# Designing a minibinder against dynein light chain

The target was a dynein light chain from Petrosaviidae.

Target sequence: MGTKGSQRLAVDGQRRRRSVSGTTIGAKQAAALLHVKVIAAEMAEFMQVHAFRSARRACAQQGDRFSTKQVASEIKKEFDKTYGPTWHCIVGTSFGSFVTHSRGCFLYFTMDNILIMLFMTRSHELLTS

Starting binder: LSLGEAYVEIYELEDDPDTLRVVIKFRDVGGRPRTKTRYLPATMSYEAILEKAIDVADEGRHQ

Predicted starting complex, target first:
């Protein structure tokens, strides 16, 4: 009998191969992945990521004729819907601007060789309640 | 894990080598932890997988 009478049971026989790639993605990593360069930001990171994705979608909807006005409109509309009015968006290849904005509600970045400025003006408190 | 972050785990499936199981963990705007799972082609690039994960977290964050 040369056997020791018990199996060396490898209980870990699930064969499940774990190629686990655990990584954390924040606004900086999202910008890098989306080929965004942030010029200036006073905005929460989750809102910045939302803006990058909104801009990507708006640009992807453009056909042969790229409209910076339509891109700006789509981004503003999404932000008004999600965060409430009143957001403003400027899209162009070269512009100067100085704006007044609500605290924590300003983002200025590039995507696909265009400049995007997104900001909220201070809304007067809703007088309806 | 801060509100603007997502944690992404990628698993190979033993019985389906052409598919990856991607687990995306994030917090919604109320601060609650959320987990979403997507099954993506194993041929997707790492960058494309992470871009998809950003989409999933961004969409889920506002729900």
């Amino acid at each position: 009998m040369g056997t020791k009478g018990s199996q060396r049971l490898a209980v870990d026989g699930q064969r499940r191969r774990r190629s686990v790639s655990g990584t954390t993605i924040g606004a900086k990593q999202a910008a890098a992945l989306l080929h965004v360069k942030v010029i200036a930001a006073e905005m929460a990171e989750f809102m910045q990521v939302h803006a990058f994705r909104s801009a990507r979608r708006a640009c992807a909807q453009q056909g042969d004729r790229f409209s910076t006005k339509q891109v700006a409109s789509e981004i503003k509309k999404e932000f008004d819907k999600t965060y409430g009015p009143t957001w403003h968006c400027i899209v162009g290849t070269s512009f100067g601007s100085f704006v007044t904005h609500s605290r924590g509600c300003f983002l200025y970045f590039t995507m696909d060789n265009i400049l995007i400025m997104l900001f909220m003006t201070r809304s007067h408190e809703l007088l309806t309640s | 894990l801060s509100l603007g972050e997502a944690y992404v785990e990628i698993y190979e499936l033993e019985d389906d080598p052409d598919t990856l199981r991607v687990v995306i963990k994030f917090r919604d705007v109320g601060g609650r932890p959320r987990t979403k799972t997507r099954y993506l082609p194993a041929t997707m690039s790492y960058e494309a997988i992470l871009e998809k994960a950003i989409d999933v977290a961004d969409e889920g964050r506002h729900q």

All structures and binding effects here are computed estimates, and only experiments could confirm them.

## Trial 1: L3W + Y7E + H62Q

L3W + Y7E + H62Q was predicted to destabilize the complex severely. In the starting design, binder Leu3 rested on target Phe46, Tyr7 lay along target Gly22 to Thr24, and His62 sat against target His50, Thr82 and Tyr83, hydrogen-bonding to the last. The variant could not be placed reliably, so the cause stayed unclear.

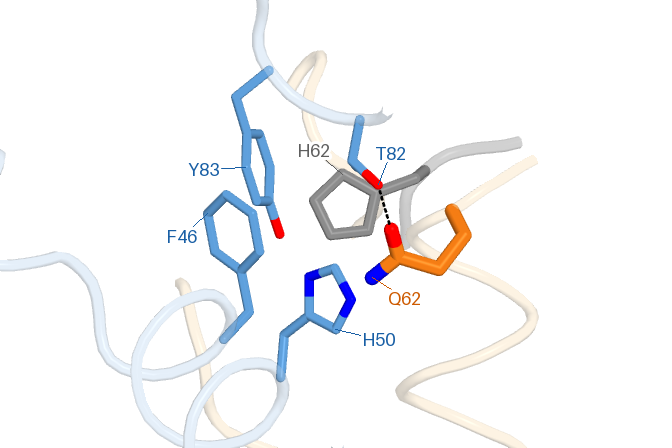
H62Q near target Phe46, His50, Thr82 and Tyr83, with the old side chain in gray, the new one in orange and target residues in blue. Dashes in these pictures mark polar contacts in a single prediction; the discussion ignores those that don't recur across predictions.

## Trial 2: E5A + A6T

The complex was predicted to be less stable with E5A + A6T. Binder loop residue Glu5 had leaned on target Thr24, which the shorter alanine only grazed. Thr6 kept the backbone hydrogen bond to target Ile25, so the lost packing was a plausible cause.

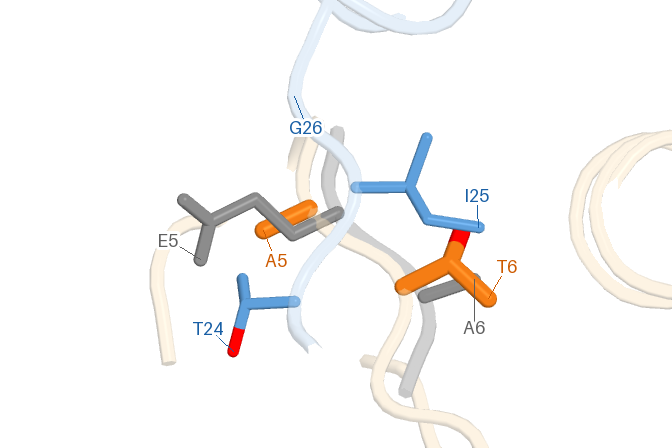
A6T and E5A beside target Thr24, Ile25 and Gly26.

## Trial 3: I10L + R61L

I10L + R61L was predicted to destabilize the complex sharply. Ile10, in the binder's first strand, had contacted target Ser21, and Arg61, in its helix, had lain against target Phe46. Leucine favors strands less than isoleucine and lacks arginine's reach, but no dependable pose emerged to check either idea.

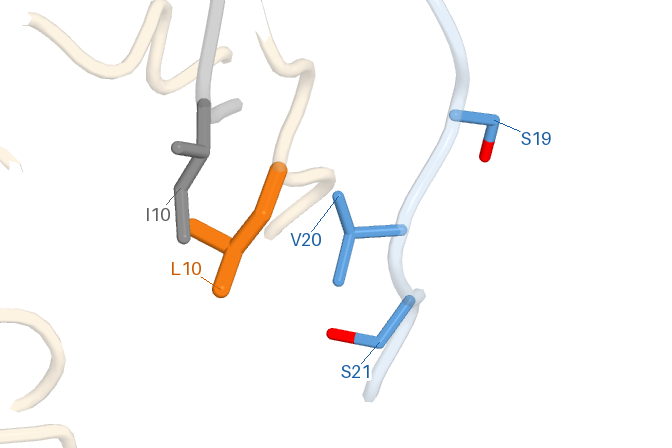
I10L near target Ser19, Val20 and Ser21.

## Trial 4: G4N + I54L

A large loss of stability was predicted for G4N + I54L. Binder Gly4 had skimmed target residues including Ala27 and Phe46, while Ile54 nestled against target Ile25, Ala30 and Leu33. Either site may have been sensitive to shape, though the variant's placement was too uncertain to tell.

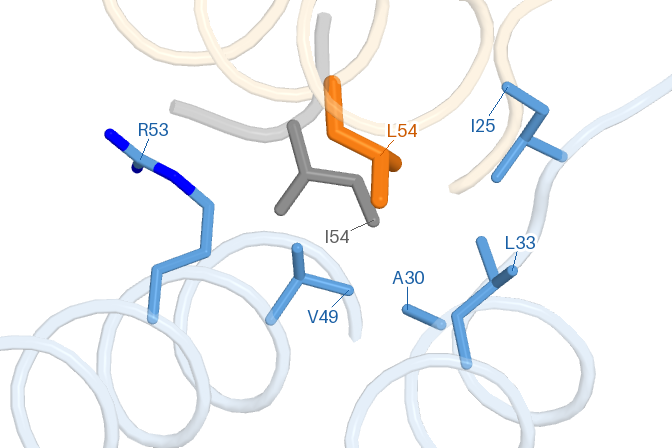
I54L among target Ile25, Ala30, Leu33, Val49 and Arg53.

## Trial 5: A6V + Y7R + E51I

A6V + Y7R + E51I was predicted to stabilize the complex greatly, and it became the baseline. Binder Val6, a good strand former, kept the backbone bond to target Ile25. Arg7 still lay along target Gly22 and Thr23 but formed a hydrogen bond to Thr24, where tyrosine had only packed. In the helix, Ile51 met target Leu33, whereas Glu51 had placed a charge beside the nonpolar Leu34. Any of the three could have contributed.

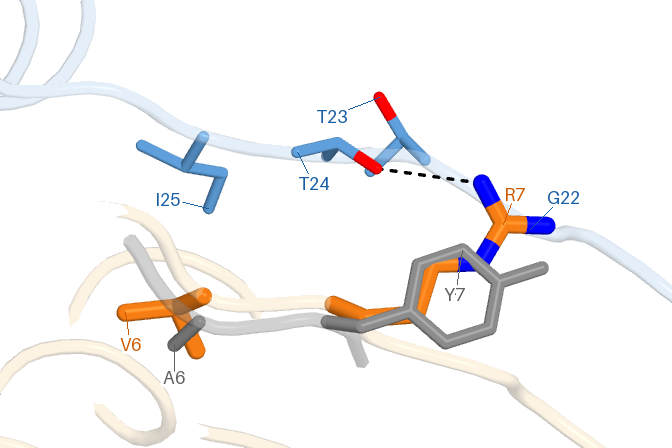
Y7R and A6V along target Gly22, Thr23, Thr24 and Ile25.

## Trial 6: R21E + D55E

R21E + D55E was predicted to stabilize the complex further, and both substitutions joined the baseline. Arg21, on the binder's second strand, had sat close to the equally positive target Arg17, and glutamate replaced that pairing with a salt bridge. Binder Glu55 kept aspartate's salt bridge to target Arg53. The charge reversal seemed the likelier cause, although it was not tested alone.

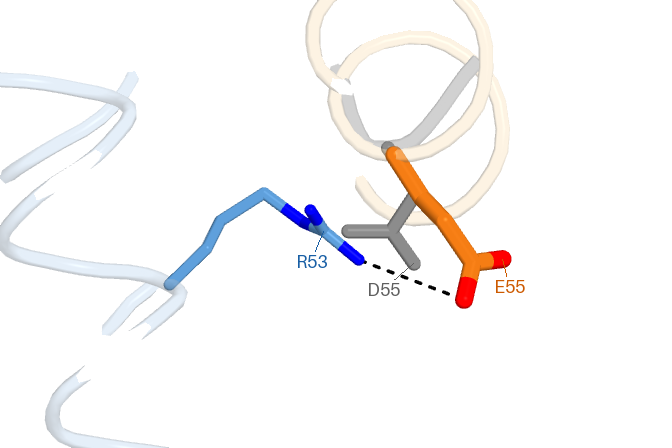
D55E next to target Arg53.

## Trial 7: R7K + Y39W + I54Q

Relative to the new baseline, R7K + Y39W + I54Q was predicted to be strongly destabilizing. Binder Lys7 lost arginine's hydrogen bond to target Thr24, and the polar Gln54 lost touch with target Leu33. Trp39, like tyrosine, only brushed target Arg15. The salt bridge from binder Glu59 to target Arg53 also disappeared, suggesting a disturbance along the helix.

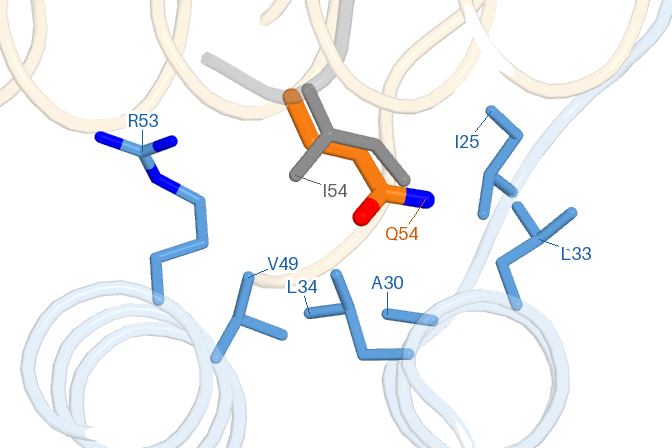
I54Q with target Ile25, Ala30, Leu33, Leu34, Val49 and Arg53.

## Trial 8: E12M + Y46F + H62Y

E12M + Y46F + H62Y was predicted to destabilize the complex. Binder Met12 kept the backbone bond to target Arg18 but gave up the salt bridge, and Phe46 lacked the hydroxyl that had bonded to target Ser21. Binder Tyr62 preserved hydrogen bonds to target His50 and Tyr83 and also reached the target's own Phe46, which apparently did not offset those losses.

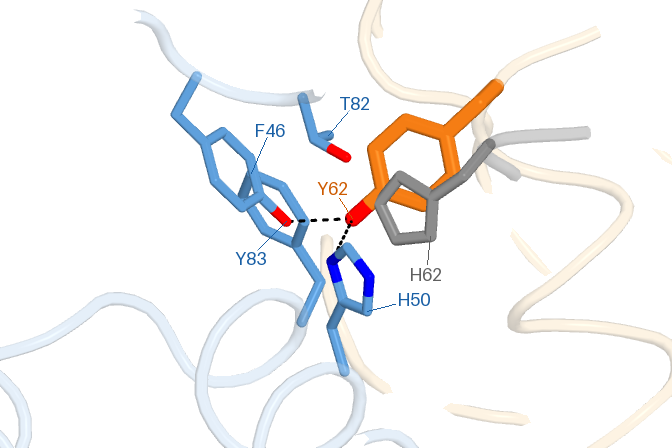
H62Y among target Phe46, His50, Thr82 and Tyr83.

## Trial 9: I10V + D58K

Predicted stability fell steeply with I10V + D58K, and no trustworthy pose was found. In the baseline, binder Ile10 made backbone bonds to target Val20 and Ser21, and Asp58 formed a salt bridge with target Arg53. Lysine may have turned that attraction into repulsion, though the smaller valine could also have mattered.

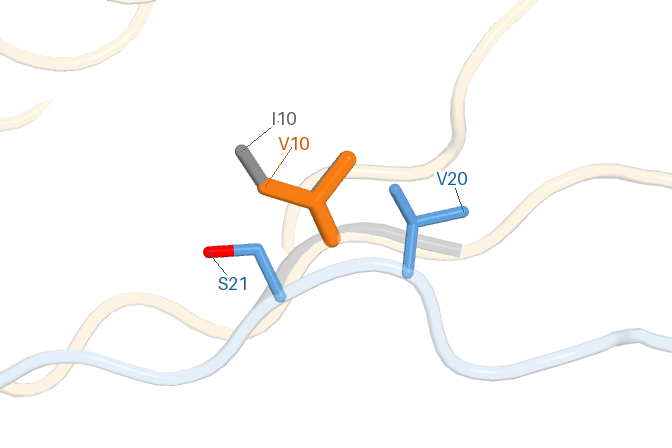
I10V by target Val20 and Ser21, with the variant laid onto the earlier design's pose.

## Trial 10: E47L + L50F

E47L + L50F was predicted to destabilize the complex substantially. Binder Leu47 touched target Leu33 as glutamate had, and Phe50 added target Thr23 to leucine's contacts with Ile25 and Leu33. Yet binder Glu59 lost its salt bridge to target Arg53, so the bulky ring may have shifted the helix.

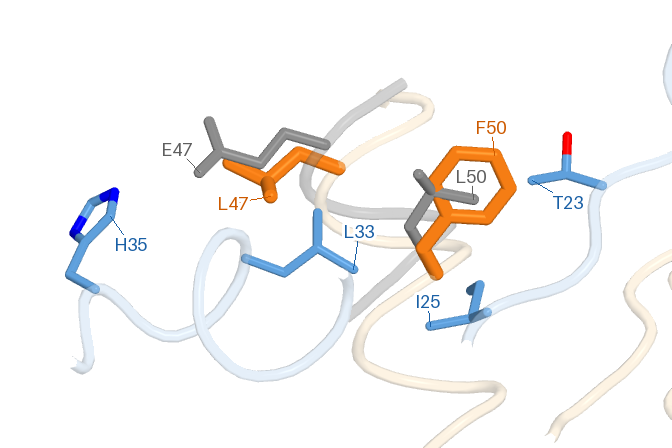
L50F and E47L near target Thr23, Ile25, Leu33 and His35.

## Trial 11: G4I + V6F + Y11N

For G4I + V6F + Y11N, the prediction was a much less stable complex. Binder Ile4 gained packing against target Ala27, Glu45 and Val49, and Phe6 against target Ile25. However, binder Arg7 lost its bond to target Thr24 and Val8 left target Ile25, perhaps displaced by the added bulk. Asn11 reached only target Arg17, where tyrosine had spanned Arg17 to Ser19.

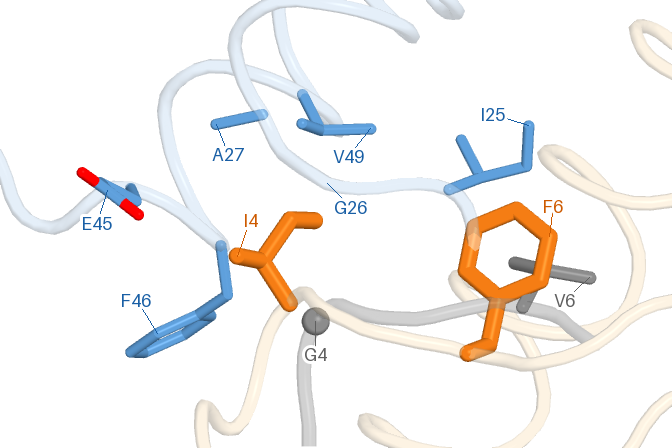
G4I and V6F near target Ile25, Gly26, Ala27, Glu45, Phe46 and Val49.

## Trial 12: E55R + R61K

E55R + R61K was predicted to destabilize the complex heavily. Neither new side chain held a lasting contact, so the binder lost Glu55's salt bridge to target Arg53 and Arg61's packing against target Phe46. Binder Glu59 and Val29 let go of the same respective partners. Added positive charge near Arg53 plausibly contributed.

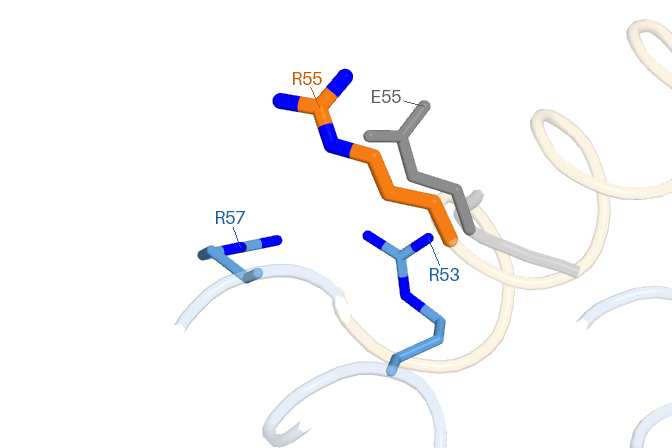
E55R near target Arg53 and Arg57.

## Trial 13: E5P + E14L

A major destabilization was predicted for E5P + E14L. Binder Pro5 still touched target Thr24, while Leu14 kept the backbone bond to target Arg16 but lost the salt bridge. Farther away, binder Val29 left target Phe46 and Glu55 lost its bridge to target Arg53. Proline's rigidity may have changed how the binder sat.

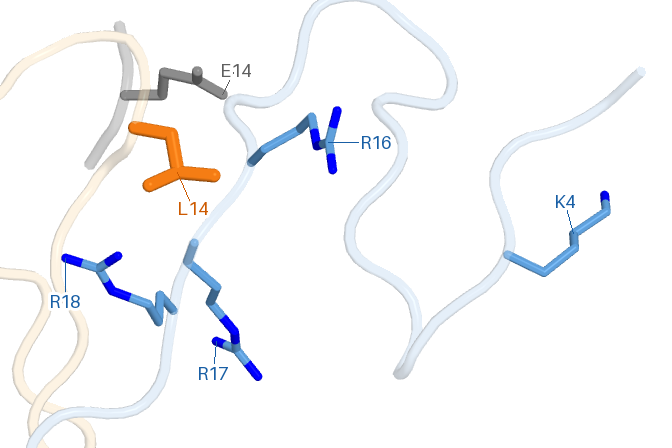
E14L with target Lys4, Arg16, Arg17 and Arg18.

## Trial 14: E12P + L13K + E21N

E12P + L13K + E21N was predicted to leave the complex far less stable. Proline has no amide hydrogen to donate, and binder Pro12 lost both the backbone bond and the salt bridge to target Arg18. Lys13 and Asn21 gave up contacts with target Arg15 and Arg17, respectively. Binder Glu14 and Asp15 also lost bonds, as though this end of the strand had peeled away.

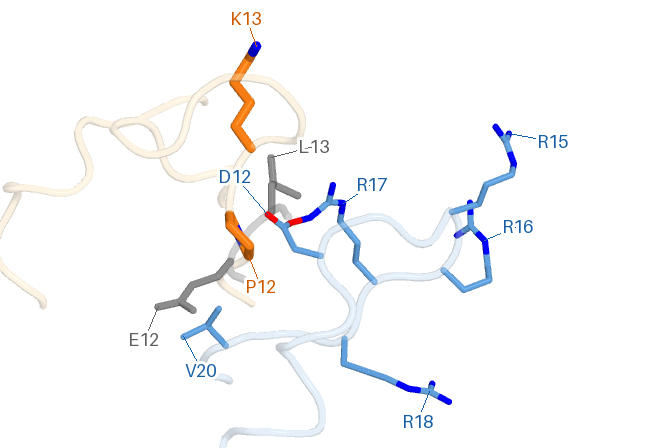
E12P and L13K near target Asp12, Arg15 to Arg18 and Val20.

## Trial 15: V8T + E14F

V8T + E14F was predicted to leave stability about the same, and the baseline stood. Binder Thr8 kept the backbone bond to target Thr23 but lost valine's contact with Ile25. Phe14 retained the backbone bond to target Arg16 and traded the salt bridge for packing against Arg18. That bridge therefore looked replaceable, casting more suspicion on Pro5 in trial 13.

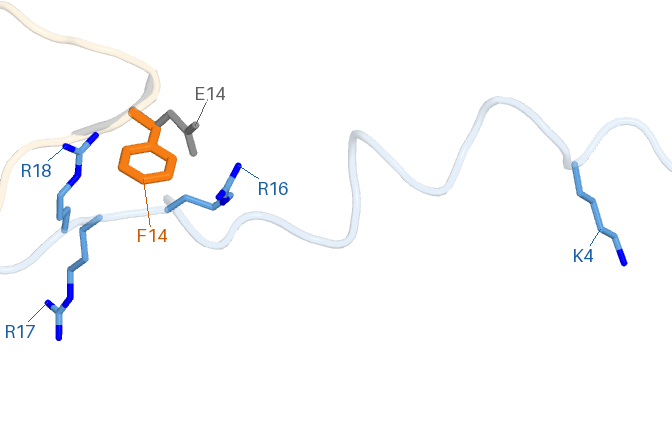
E14F beside target Lys4, Arg16, Arg17 and Arg18.

## Trial 16: L3I + E12D + L50F

L3I + E12D + L50F was predicted to destabilize the complex. Binder Ile3 still met target Phe46, Asp12 kept the backbone bond and salt bridge to target Arg18, and Phe50 again added target Thr23. The contacts did not explain the decline, although L50F had also appeared in trial 10.

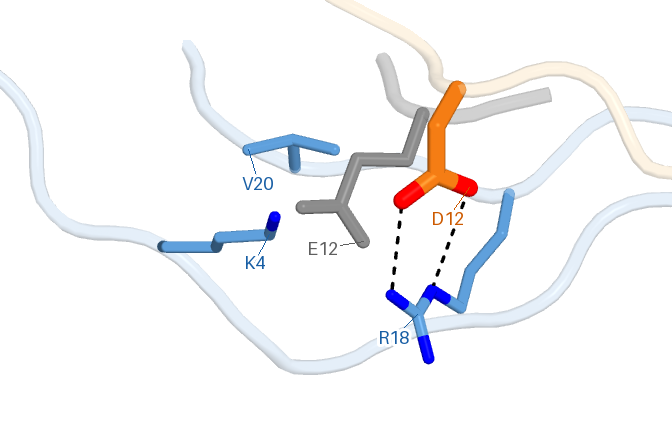
D12 in place of binder Glu12 (E12D), near target Lys4, Arg18 and Val20.

## Trial 17: Y11S + E12P + E55R

The complex was predicted to be greatly destabilized by Y11S + E12P + E55R. Binder Ser11 lost tyrosine's broad contact with target Arg17 to Ser19, and Pro12 again broke the pairing with target Arg18. Backbone bonds from binder Ile10 to target Val20 and from Glu14 to target Arg16 went too. Binder Arg55 faced target Arg53, replacing a salt bridge with like charges.

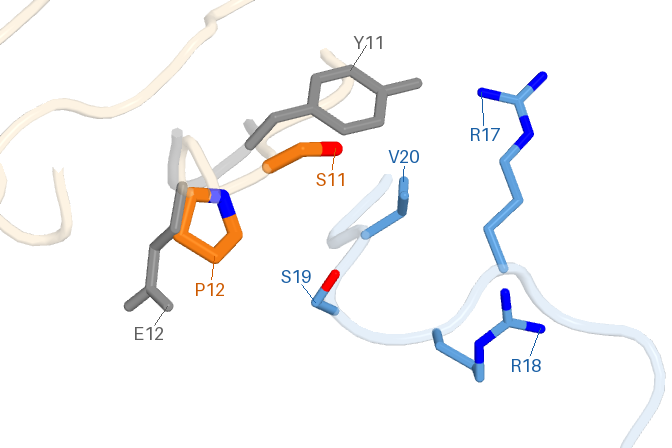
Y11S and E12P along target Arg17, Arg18, Ser19 and Val20.

## Trial 18: Y11F + E14A

Y11F + E14A was predicted to have little effect on stability and was not kept. Binder Phe11 covered target Arg17 to Ser19 just as tyrosine had, suggesting that the ring mattered more than the hydroxyl. Ala14 kept the backbone bond to target Arg16, and the salt bridge again seemed dispensable.

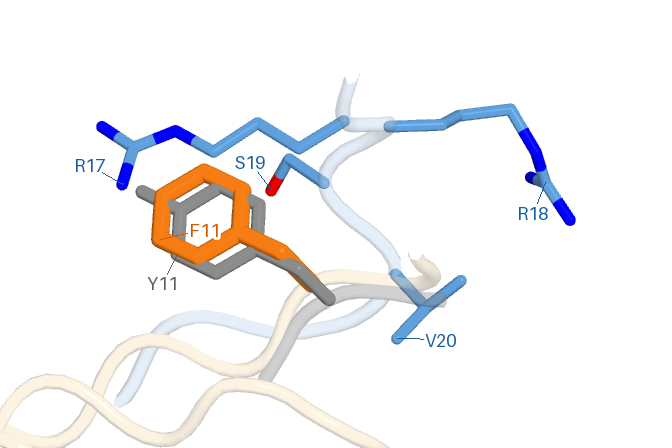
Y11F against target Arg17, Arg18, Ser19 and Val20.

## The final design

The best design came from trial 6 and carried A6V + Y7R + R21E + E51I + D55E. Its interface was modelled with confidence, and its complex was predicted to be far more stable than the starting one.

Final binder: LSLGEVRVEIYELEDDPDTLEVVIKFRDVGGRPRTKTRYLPATMSYEAILIKAIEVADEGRHQ

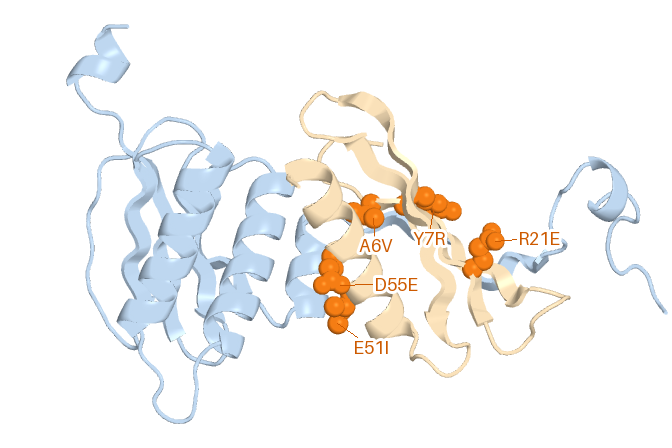
The whole final complex, with the target in pale blue, the binder in pale orange and the side chains that differ from the start as orange spheres.

## What this target wants from a binder

Because substitutions came in groups, these preferences are inferences. The predictions favored a binder strand and adjoining loop, positions 6 to 14, paired backbone to backbone with target Arg16 to Ile25. The best version had valine at 6, arginine at 7 bonding to target Thr24, isoleucine at 10 and an aromatic ring at 11. Position 14 tolerated both large and small side chains.

They also favored acidic binder residues facing the target's arginines: 12 with Arg18, 21 with Arg17, and 55, 58 and 59 with Arg53. On the binder's helix, aliphatic side chains at 50, 51 and 54 suited the nonpolar patch around target Ile25, Ala30 and Leu33. Binder Tyr46 bonded to target Ser21, Arg61 lay against target Phe46, and His62 bonded to target His50 and Tyr83.

The predictions argued against proline at binder positions 5 and 12, positive charge facing target Arg17 or Arg53, a polar residue at 54, and extra bulk at 4, 6 or 50, even where it added contacts.